# Design review: an antibody Fv against an Imm1 family immunity protein

The target is an Imm1 family immunity protein from Actinomycetes, possibly a single domain of it.

Target sequence: MFITSASVDDNETYVEREFAAGELCDELVVELVRSLDGRRHTLVTLSPGGEAHLAIGGSARDGLVGYVTEDNAVFYNLRSRAAKAQGRVTVVAGGQPGEYDGAAVVSLEEAFAAAVHYAQTGGRAEELAWEVAT

Starting Fv: VH: QVQLQESGGGLVNLGGSMTLSCVASGFDLGSYYMSWVRQTPEKTLELVAAIKHGGRGTYYPDTLKGRVTISRDNAKKTLYLQMSSLNFEDTALYYCARPRGPRSGMSYWGQGTTVTVSS VL: DIELTQSPPSLPVSLGDQVSISCRSSQSVVRRFGITYLHWYLQKPGQSPKLVIYKVSFRLSGVPDRFSGSGSGTDFTLKISRVAAEDLGLYFCSQSSGLQVTFGSGTKLEIK

The predicted pose of the binder on its target:
Amino acid sequence: MFITSASVDDNETYVEREFAAGELCDELVVELVRSLDGRRHTLVTLSPGGEAHLAIGGSARDGLVGYVTEDNAVFYNLRSRAAKAQGRVTVVAGGQPGEYDGAAVVSLEEAFAAAVHYAQTGGRAEELAWEVAT
Amino acid sequence: QVQLQESGGGLVNLGGSMTLSCVASGFDLGSYYMSWVRQTPEKTLELVAAIKHGGRGTYYPDTLKGRVTISRDNAKKTLYLQMSSLNFEDTALYYCARPRGPRSGMSYWGQGTTVTVSS
Amino acid sequence: DIELTQSPPSLPVSLGDQVSISCRSSQSVVRRFGITYLHWYLQKPGQSPKLVIYKVSFRLSGVPDRFSGSGSGTDFTLKISRVAAEDLGLYFCSQSSGLQVTFGSGTKLEIK
Repeated sequence: MFITSASVDDNETYVEREFAAGELCDELVVELVRSLDGRRHTLVTLSPGGEAHLAIGGSARDGLVGYVTEDNAVFYNLRSRAAKAQGRVTVVAGGQPGEYDGAAVVSLEEAFAAAVHYAQTGGRAEELAWEVAT
Repeated sequence: QVQLQESGGGLVNLGGSMTLSCVASGFDLGSYYMSWVRQTPEKTLELVAAIKHGGRGTYYPDTLKGRVTISRDNAKKTLYLQMSSLNFEDTALYYCARPRGPRSGMSYWGQGTTVTVSS
Repeated sequence: DIELTQSPPSLPVSLGDQVSISCRSSQSVVRRFGITYLHWYLQKPGQSPKLVIYKVSFRLSGVPDRFSGSGSGTDFTLKISRVAAEDLGLYFCSQSSGLQVTFGSGTKLEIK
């Protein structure tokens, strides 16, 4: 895999679960994203090392937000391909509630596609929508 | 294993110049934000310089701009700090440091190298 | 620059005490997805600083669970529930939300 590390927060123990390169596979990446419940597990981070990473946050059941960055300064935010969402949606990521444009909230399937593609390539999945931010 | 080892400190005259080195092992130096942090005799920790991966930029505090330069040589796995116009306030223990992950706290520090500015 | 105001500067204790150290930032250190780049270090005499808590509340591997971090926005706290001799030393909060990493002025945890 292109990534060399993965982690998920744990807001009950306050010790993140971390995975090294020998433990990484597509099935683990999918498992970590599915484990996001907006409560105990609220943020998955995939990285090839350094500043570059993909983050997926929120709840697998209730909605997810995501981004890719190479330098932790310019961010490519994942956007929903579904119909324009209505209003603002609260998502808990990194243990912190935030307000998001509904179009930033993606489905579990969209999050899986983004995370697995990034894990394999270090890039953004071309079939998904991305919006640059600074 | 991630390891950082500083060198190049010592006694230097007021107004002088020096270059500190930090040899890195166990990771790809070019992929990480790296920094020089100094600890004054009063035990205050201060960022001296930082460098992004891939030559994407450097940062210097305003009080040090113009007289410090951070650089790295990824082939030699070495981070550098060049300082000039040294004054008494530059007397400190100088550490190189690397974050745990993307800006997630400095979990790797060297042992430090001492710079003493004298007249 | 983001200034960190740390208090108290000195904290004399008896072993077994519960203690708290405060850190206040001049600006929010909360970034994308609520990730909050506020960290705590312990420096024992003659040693390099060692990361204890990162991103407000997560303990580094090997840090005892008597250490806990909390806070949000600009106000943060490190708590030690039963101070042991190995916990004595100099504590710093730090933020890394941008290129300019800054540190609090330190809190010395020492025996009364």

The site combines a largely nonpolar strand surface (L43, A55, V65, Y67, Y100) with two acidic regions, one running from D9 to E18 and the other around E51 and E70. Numbering is sequential along each chain, with no antibody scheme applied. All structures and changes in binding described here come from computation rather than measurement. Each design is compared with the parent sequence, meaning the best one so far.

## Heavy-chain S31Y and light-chain F33R

With these replacements, the Fv is predicted to bind far less strongly. Light-chain F33, in CDR-L1, lies against target A55, V65, G66, Y67, A93 and Y100. Arginine touches Y67 and F75 and makes a backbone hydrogen bond to Y100, but leaves the aliphatic residues, which probably suit a charge poorly. Heavy-chain position 31 also loses its backbone hydrogen bond to target E51.

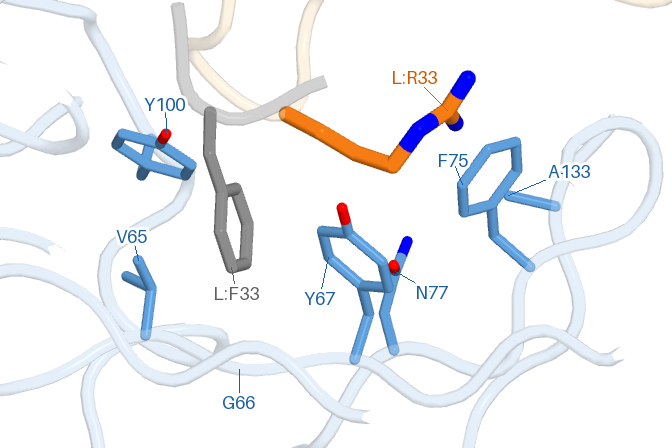
Light-chain F33R near target V65, Y67 and Y100, with the old side chain gray, the new one orange and target residues blue. Dashes in these pictures mark polar contacts in a single prediction; the discussion ignores those that don't recur across predictions.

## Heavy-chain R100N and light-chain R32V

This variant's affinity is estimated to be much lower than the parent's. Heavy-chain R100, in CDR-H3, forms a salt bridge with target E18, which neutral asparagine trades for contact with Y14. Light-chain V32 still meets target Y67 and F75 but lacks arginine's hydrogen bond to the T134 backbone. The pose shifts, and either loss could contribute.

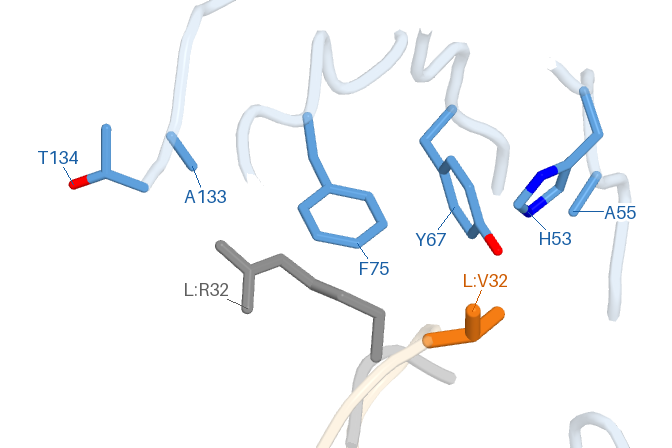
Light-chain R32V beside target Y67, F75 and T134.

## Heavy-chain P102Y and light-chain Y54D

Swapping in this pair is expected to leave a far weaker binder. In the parent, heavy-chain P102 rests against target E51 and H53, while the light-chain framework residue Y54 hydrogen-bonds to target E16. The variant cannot be placed reliably, so its contacts are unknown. An aspartate facing E16 would plausibly be repelled.

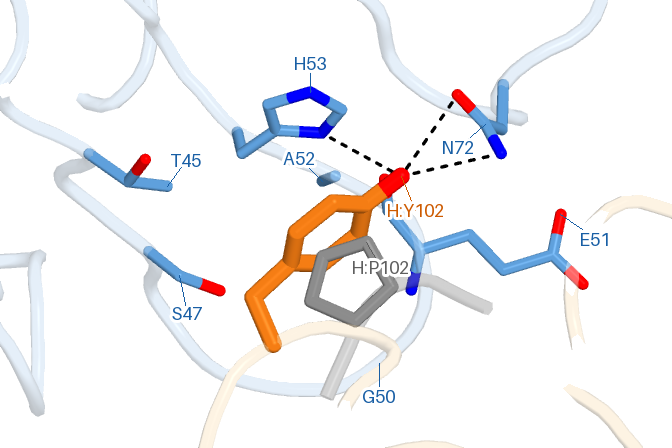
Heavy-chain P102Y with target G50, E51 and H53.

## Heavy-chain G101Y and P102R

The prediction here is impaired binding. Heavy-chain G101 only grazes target G50, whereas tyrosine hydrogen-bonds to E16 and touches E18. R102 keeps proline's partners, adding target G50 and a hydrogen bond to H53, although heavy-chain Y33 leaves target E51. The added contacts do not explain the decline; glycine and proline may help shape CDR-H3.

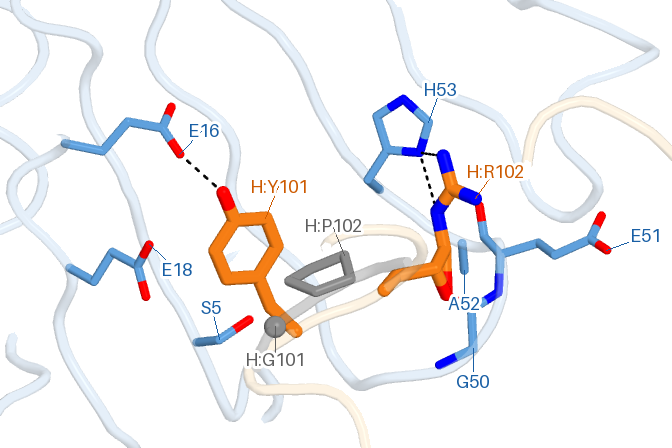
Heavy-chain G101Y and P102R near target E16, E18, E51 and H53, with the old binder laid onto the new pose.

## Heavy-chain S31E and light-chain F33R

With these introduced, computed affinity falls. Heavy-chain E31 loses serine's backbone hydrogen bond to target E51. Light-chain R33 hydrogen-bonds to target N77 and Y100 but again abandons A55, V65 and A93. The decline is smaller than with S31Y and F33R, so position 31 appears to matter, though the contacts do not show why glutamate fares better than tyrosine.

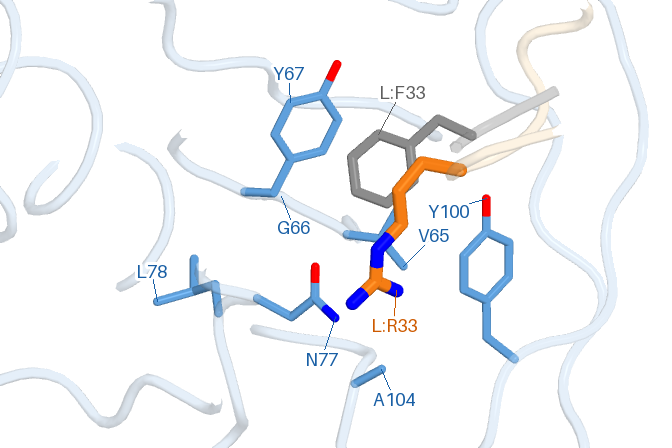
Light-chain F33R among target V65, Y67, N77 and Y100.

## Light-chain F33W and F58H

According to the prediction, this variant binds much worse than the parent sequence. W33 keeps phenylalanine's partners and also reaches target L43 and I56. In CDR-L2, F58 lies against target D9, Y14 and E16, while the smaller, more polar histidine only skims that loop. Broader coverage at position 33 either fails to compensate or brings crowding of its own.

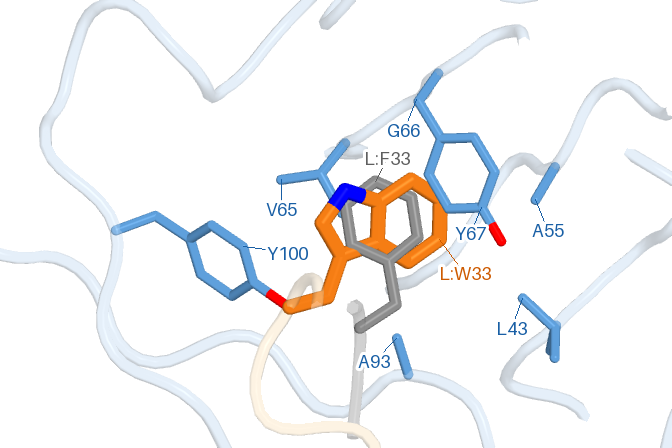
Light-chain F33W with target L43, A55, V65, Y67 and Y100.

## Light-chain F33Y and F58V

Edited this way, the Fv is predicted to bind far less strongly. Y33 hydrogen-bonds to the target G66 backbone but gives up A55 and A93. V58 retains only target E16, losing D9 and Y14, which suggests that a short branched side chain cannot span this loop as a ring does.

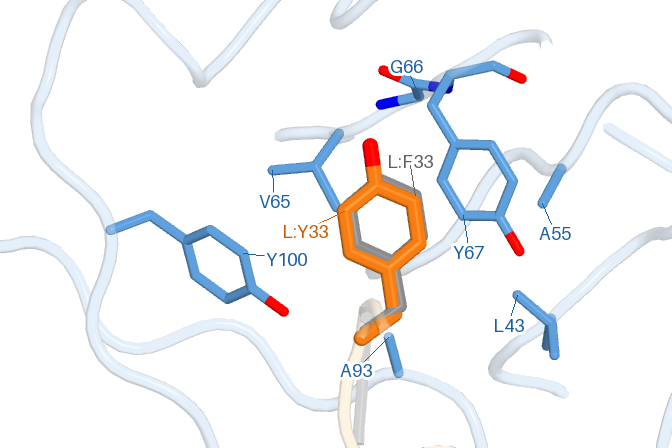
Light-chain F33Y beside target A55, G66, Y67 and A93.

## Light-chain R32D and R59S

The estimated affinity is far below the parent's. D32 withdraws from target Y67 and F75 and loses the hydrogen bond to T134. In CDR-L2, S59 preserves the backbone pairing with target Y14 but not arginine's hydrogen bond to the T13 backbone. The pose shifts. Removing positive charge while adding a carboxylate is probably unfavorable against so acidic a target.

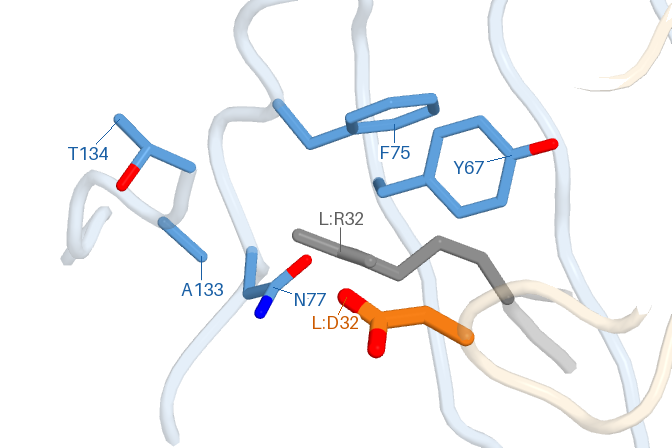
Light-chain R32D near target Y67, F75 and T134.

## Heavy-chain S31T and light-chain F58W

Swapping these in is expected to give a weaker binder. Light-chain W58 keeps target D9, Y14 and E16 and extends to D10 and N11. Heavy-chain T31, despite resembling serine, loses the backbone hydrogen bond to target E51. That loss or the bulk of tryptophan may outweigh the added surface.

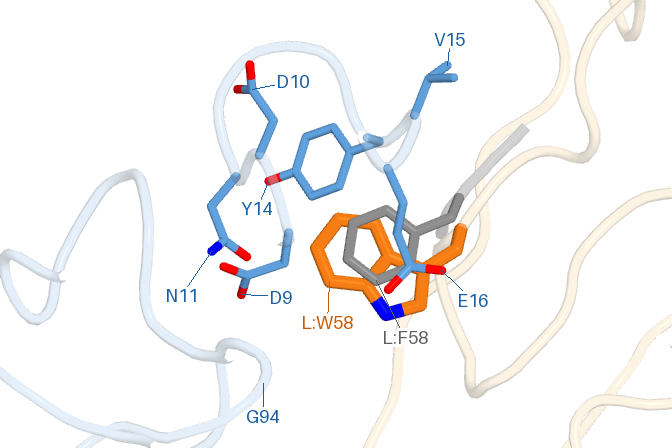
Light-chain F58W against target D9, D10, N11, Y14 and E16.

## Heavy-chain R100F and light-chain F58Y

The prediction is severely impaired binding. Light-chain Y58 retains the ring contacts and adds hydrogen bonds to target D9, N11 and the G94 backbone. Heavy-chain F100, however, cannot form the salt bridge with target E18, and heavy-chain R56 and R103 lose theirs with E70 and E51. As with R100N, removing this charge accompanies a large decline.

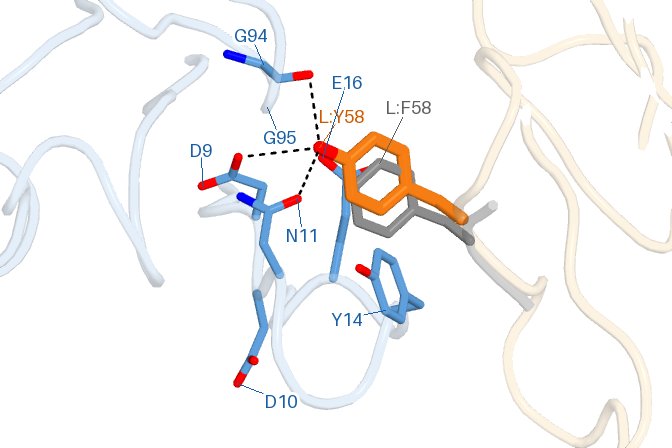
Light-chain F58Y with target D9, N11, Y14 and G94.

## Light-chain F33L and F58Y

With this pair introduced, computed affinity rises. L33 keeps target A55, V65, Y67 and Y100, exchanging G66 and A93 for L43; a compact hydrophobic side chain seems to suit this surface. Y58 makes the same hydrogen bonds as in the previous design, which points toward R100F as the liability there. Heavy-chain R103 loses its salt bridge with target E51 and hydrogen-bonds to the N72 backbone. Neither replacement is tested alone, and both carry forward into the new parent sequence.

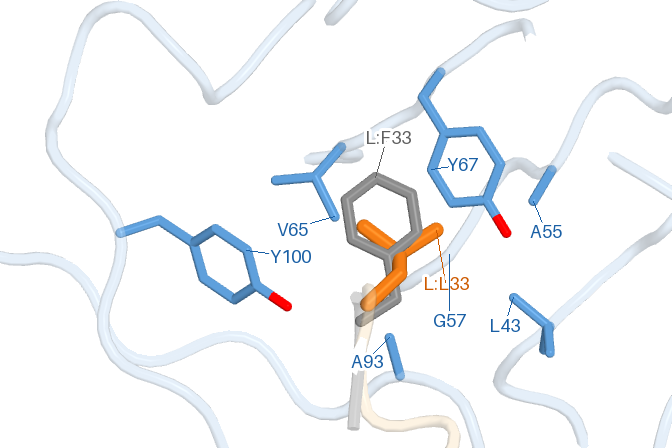
Light-chain F33L among target L43, A55, V65, Y67 and Y100.

## Light-chain L33F and R59G

According to the prediction, this variant binds much worse than the new parent. F33 recovers its original contacts. G59 keeps the backbone pairing with target Y14 but loses T13 and V15. Nearby, light-chain S57 leaves target Y14 and Y58 loses its hydrogen bond to N11. Glycine may loosen CDR-L2, although the reversion at position 33 could share the cost.

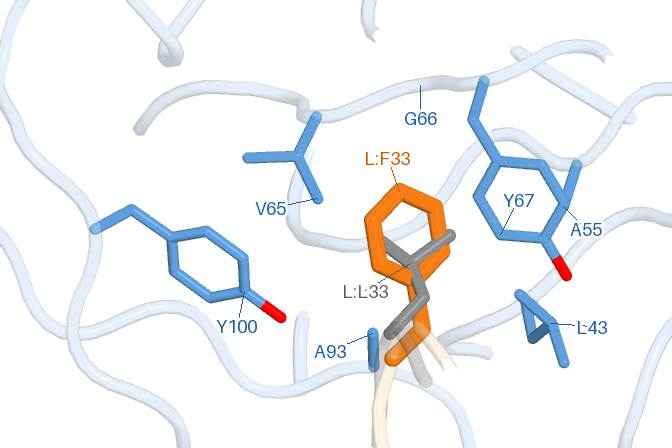
Light-chain L33F beside target A55, V65, Y67 and A93.

## Heavy-chain R103L and light-chain R32Q

These replacements are predicted to make the Fv bind more strongly. Heavy-chain R103 hydrogen-bonds to target N72, whereas leucine settles against T45 and H53, plausibly a good home for a nonpolar group. Light-chain Q32 preserves arginine's contacts with target Y67 and F75. Light-chain R31 moves from target P97 to F75 and the N72 backbone, and I35 gains Y67. The gain cannot be assigned to either replacement, and both join the parent sequence.

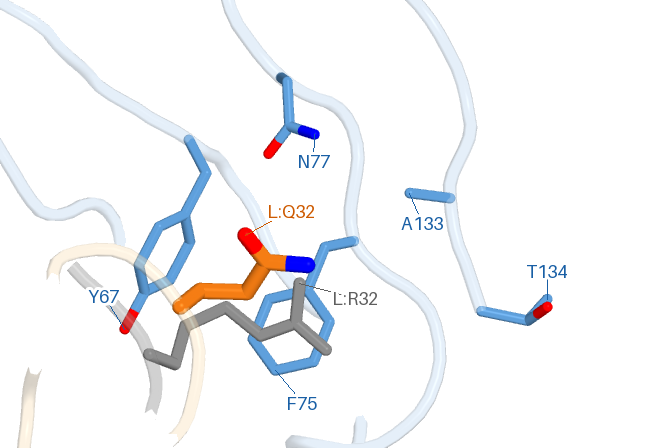
Light-chain R32Q next to target Y67 and F75.

## Light-chain L33W and R59L

This variant's estimated affinity is much lower than the parent's. W33 again spreads widely, reaching target L43, I56 and G57. Its neighbors lose ground, perhaps through crowding: light-chain R31 leaves target F75 and I35 leaves Y67. L59 retains the backbone pairing with target Y14 but loses T13 and V15.

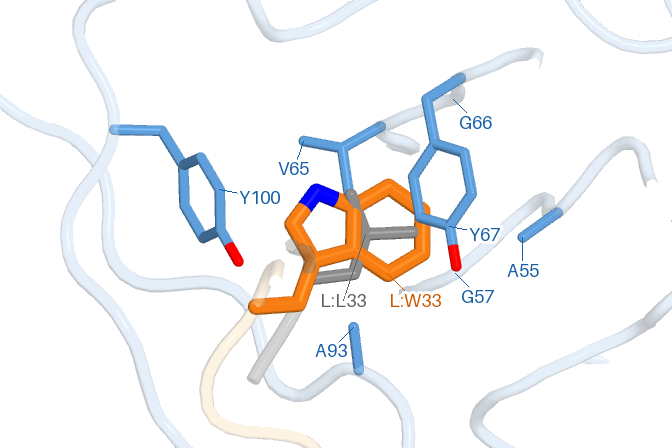
Light-chain L33W with target A55, G57, V65, Y67 and Y100.

## The resulting Fv

The best design carries heavy-chain R103L and light-chain R32Q, F33L and F58Y. It is predicted to bind better than the starting Fv, and its interface is modelled with confidence.

Final sequence: VH: QVQLQESGGGLVNLGGSMTLSCVASGFDLGSYYMSWVRQTPEKTLELVAAIKHGGRGTYYPDTLKGRVTISRDNAKKTLYLQMSSLNFEDTALYYCARPRGPLSGMSYWGQGTTVTVSS VL: DIELTQSPPSLPVSLGDQVSISCRSSQSVVRQLGITYLHWYLQKPGQSPKLVIYKVSYRLSGVPDRFSGSGSGTDFTLKISRVAAEDLGLYFCSQSSGLQVTFGSGTKLEIK

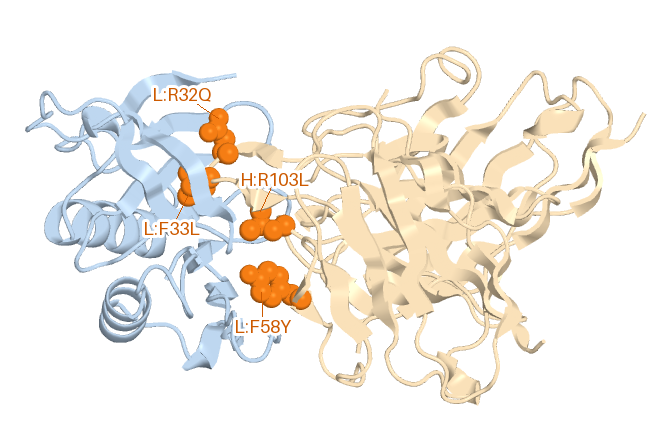
The final complex, with the target pale blue, the Fv pale orange and side chains that differ from the start shown as orange spheres.

## What the target wants

Because replacements come in pairs, preferences at single positions are inferences. At the target's acidic D9 to E18 stretch, the predictions favor light-chain Y58, which offers both a ring and a hydroxyl, and R59, whose side chain reaches the T13 backbone. They also favor keeping heavy-chain R100 opposite target E18, while light-chain Y54 and K55 engage E16.

On the strand surface, the predictions favor moderately sized, uncharged side chains: light-chain L33 against target A55, V65 and Y67, light-chain Q32 against Y67 and F75, and heavy-chain L103 against T45 and H53. A salt bridge to target E51 appears dispensable.

Every design with arginine, tyrosine or tryptophan at light-chain position 33 is predicted to bind worse, as is every one with valine or aspartate at 32, or histidine, valine or tryptophan at 58. The same holds for those replacing light-chain Y54 or R59, or heavy-chain S31, R100, G101 or P102. Wider contact from a bulkier residue is not, by itself, a sign of better predicted binding.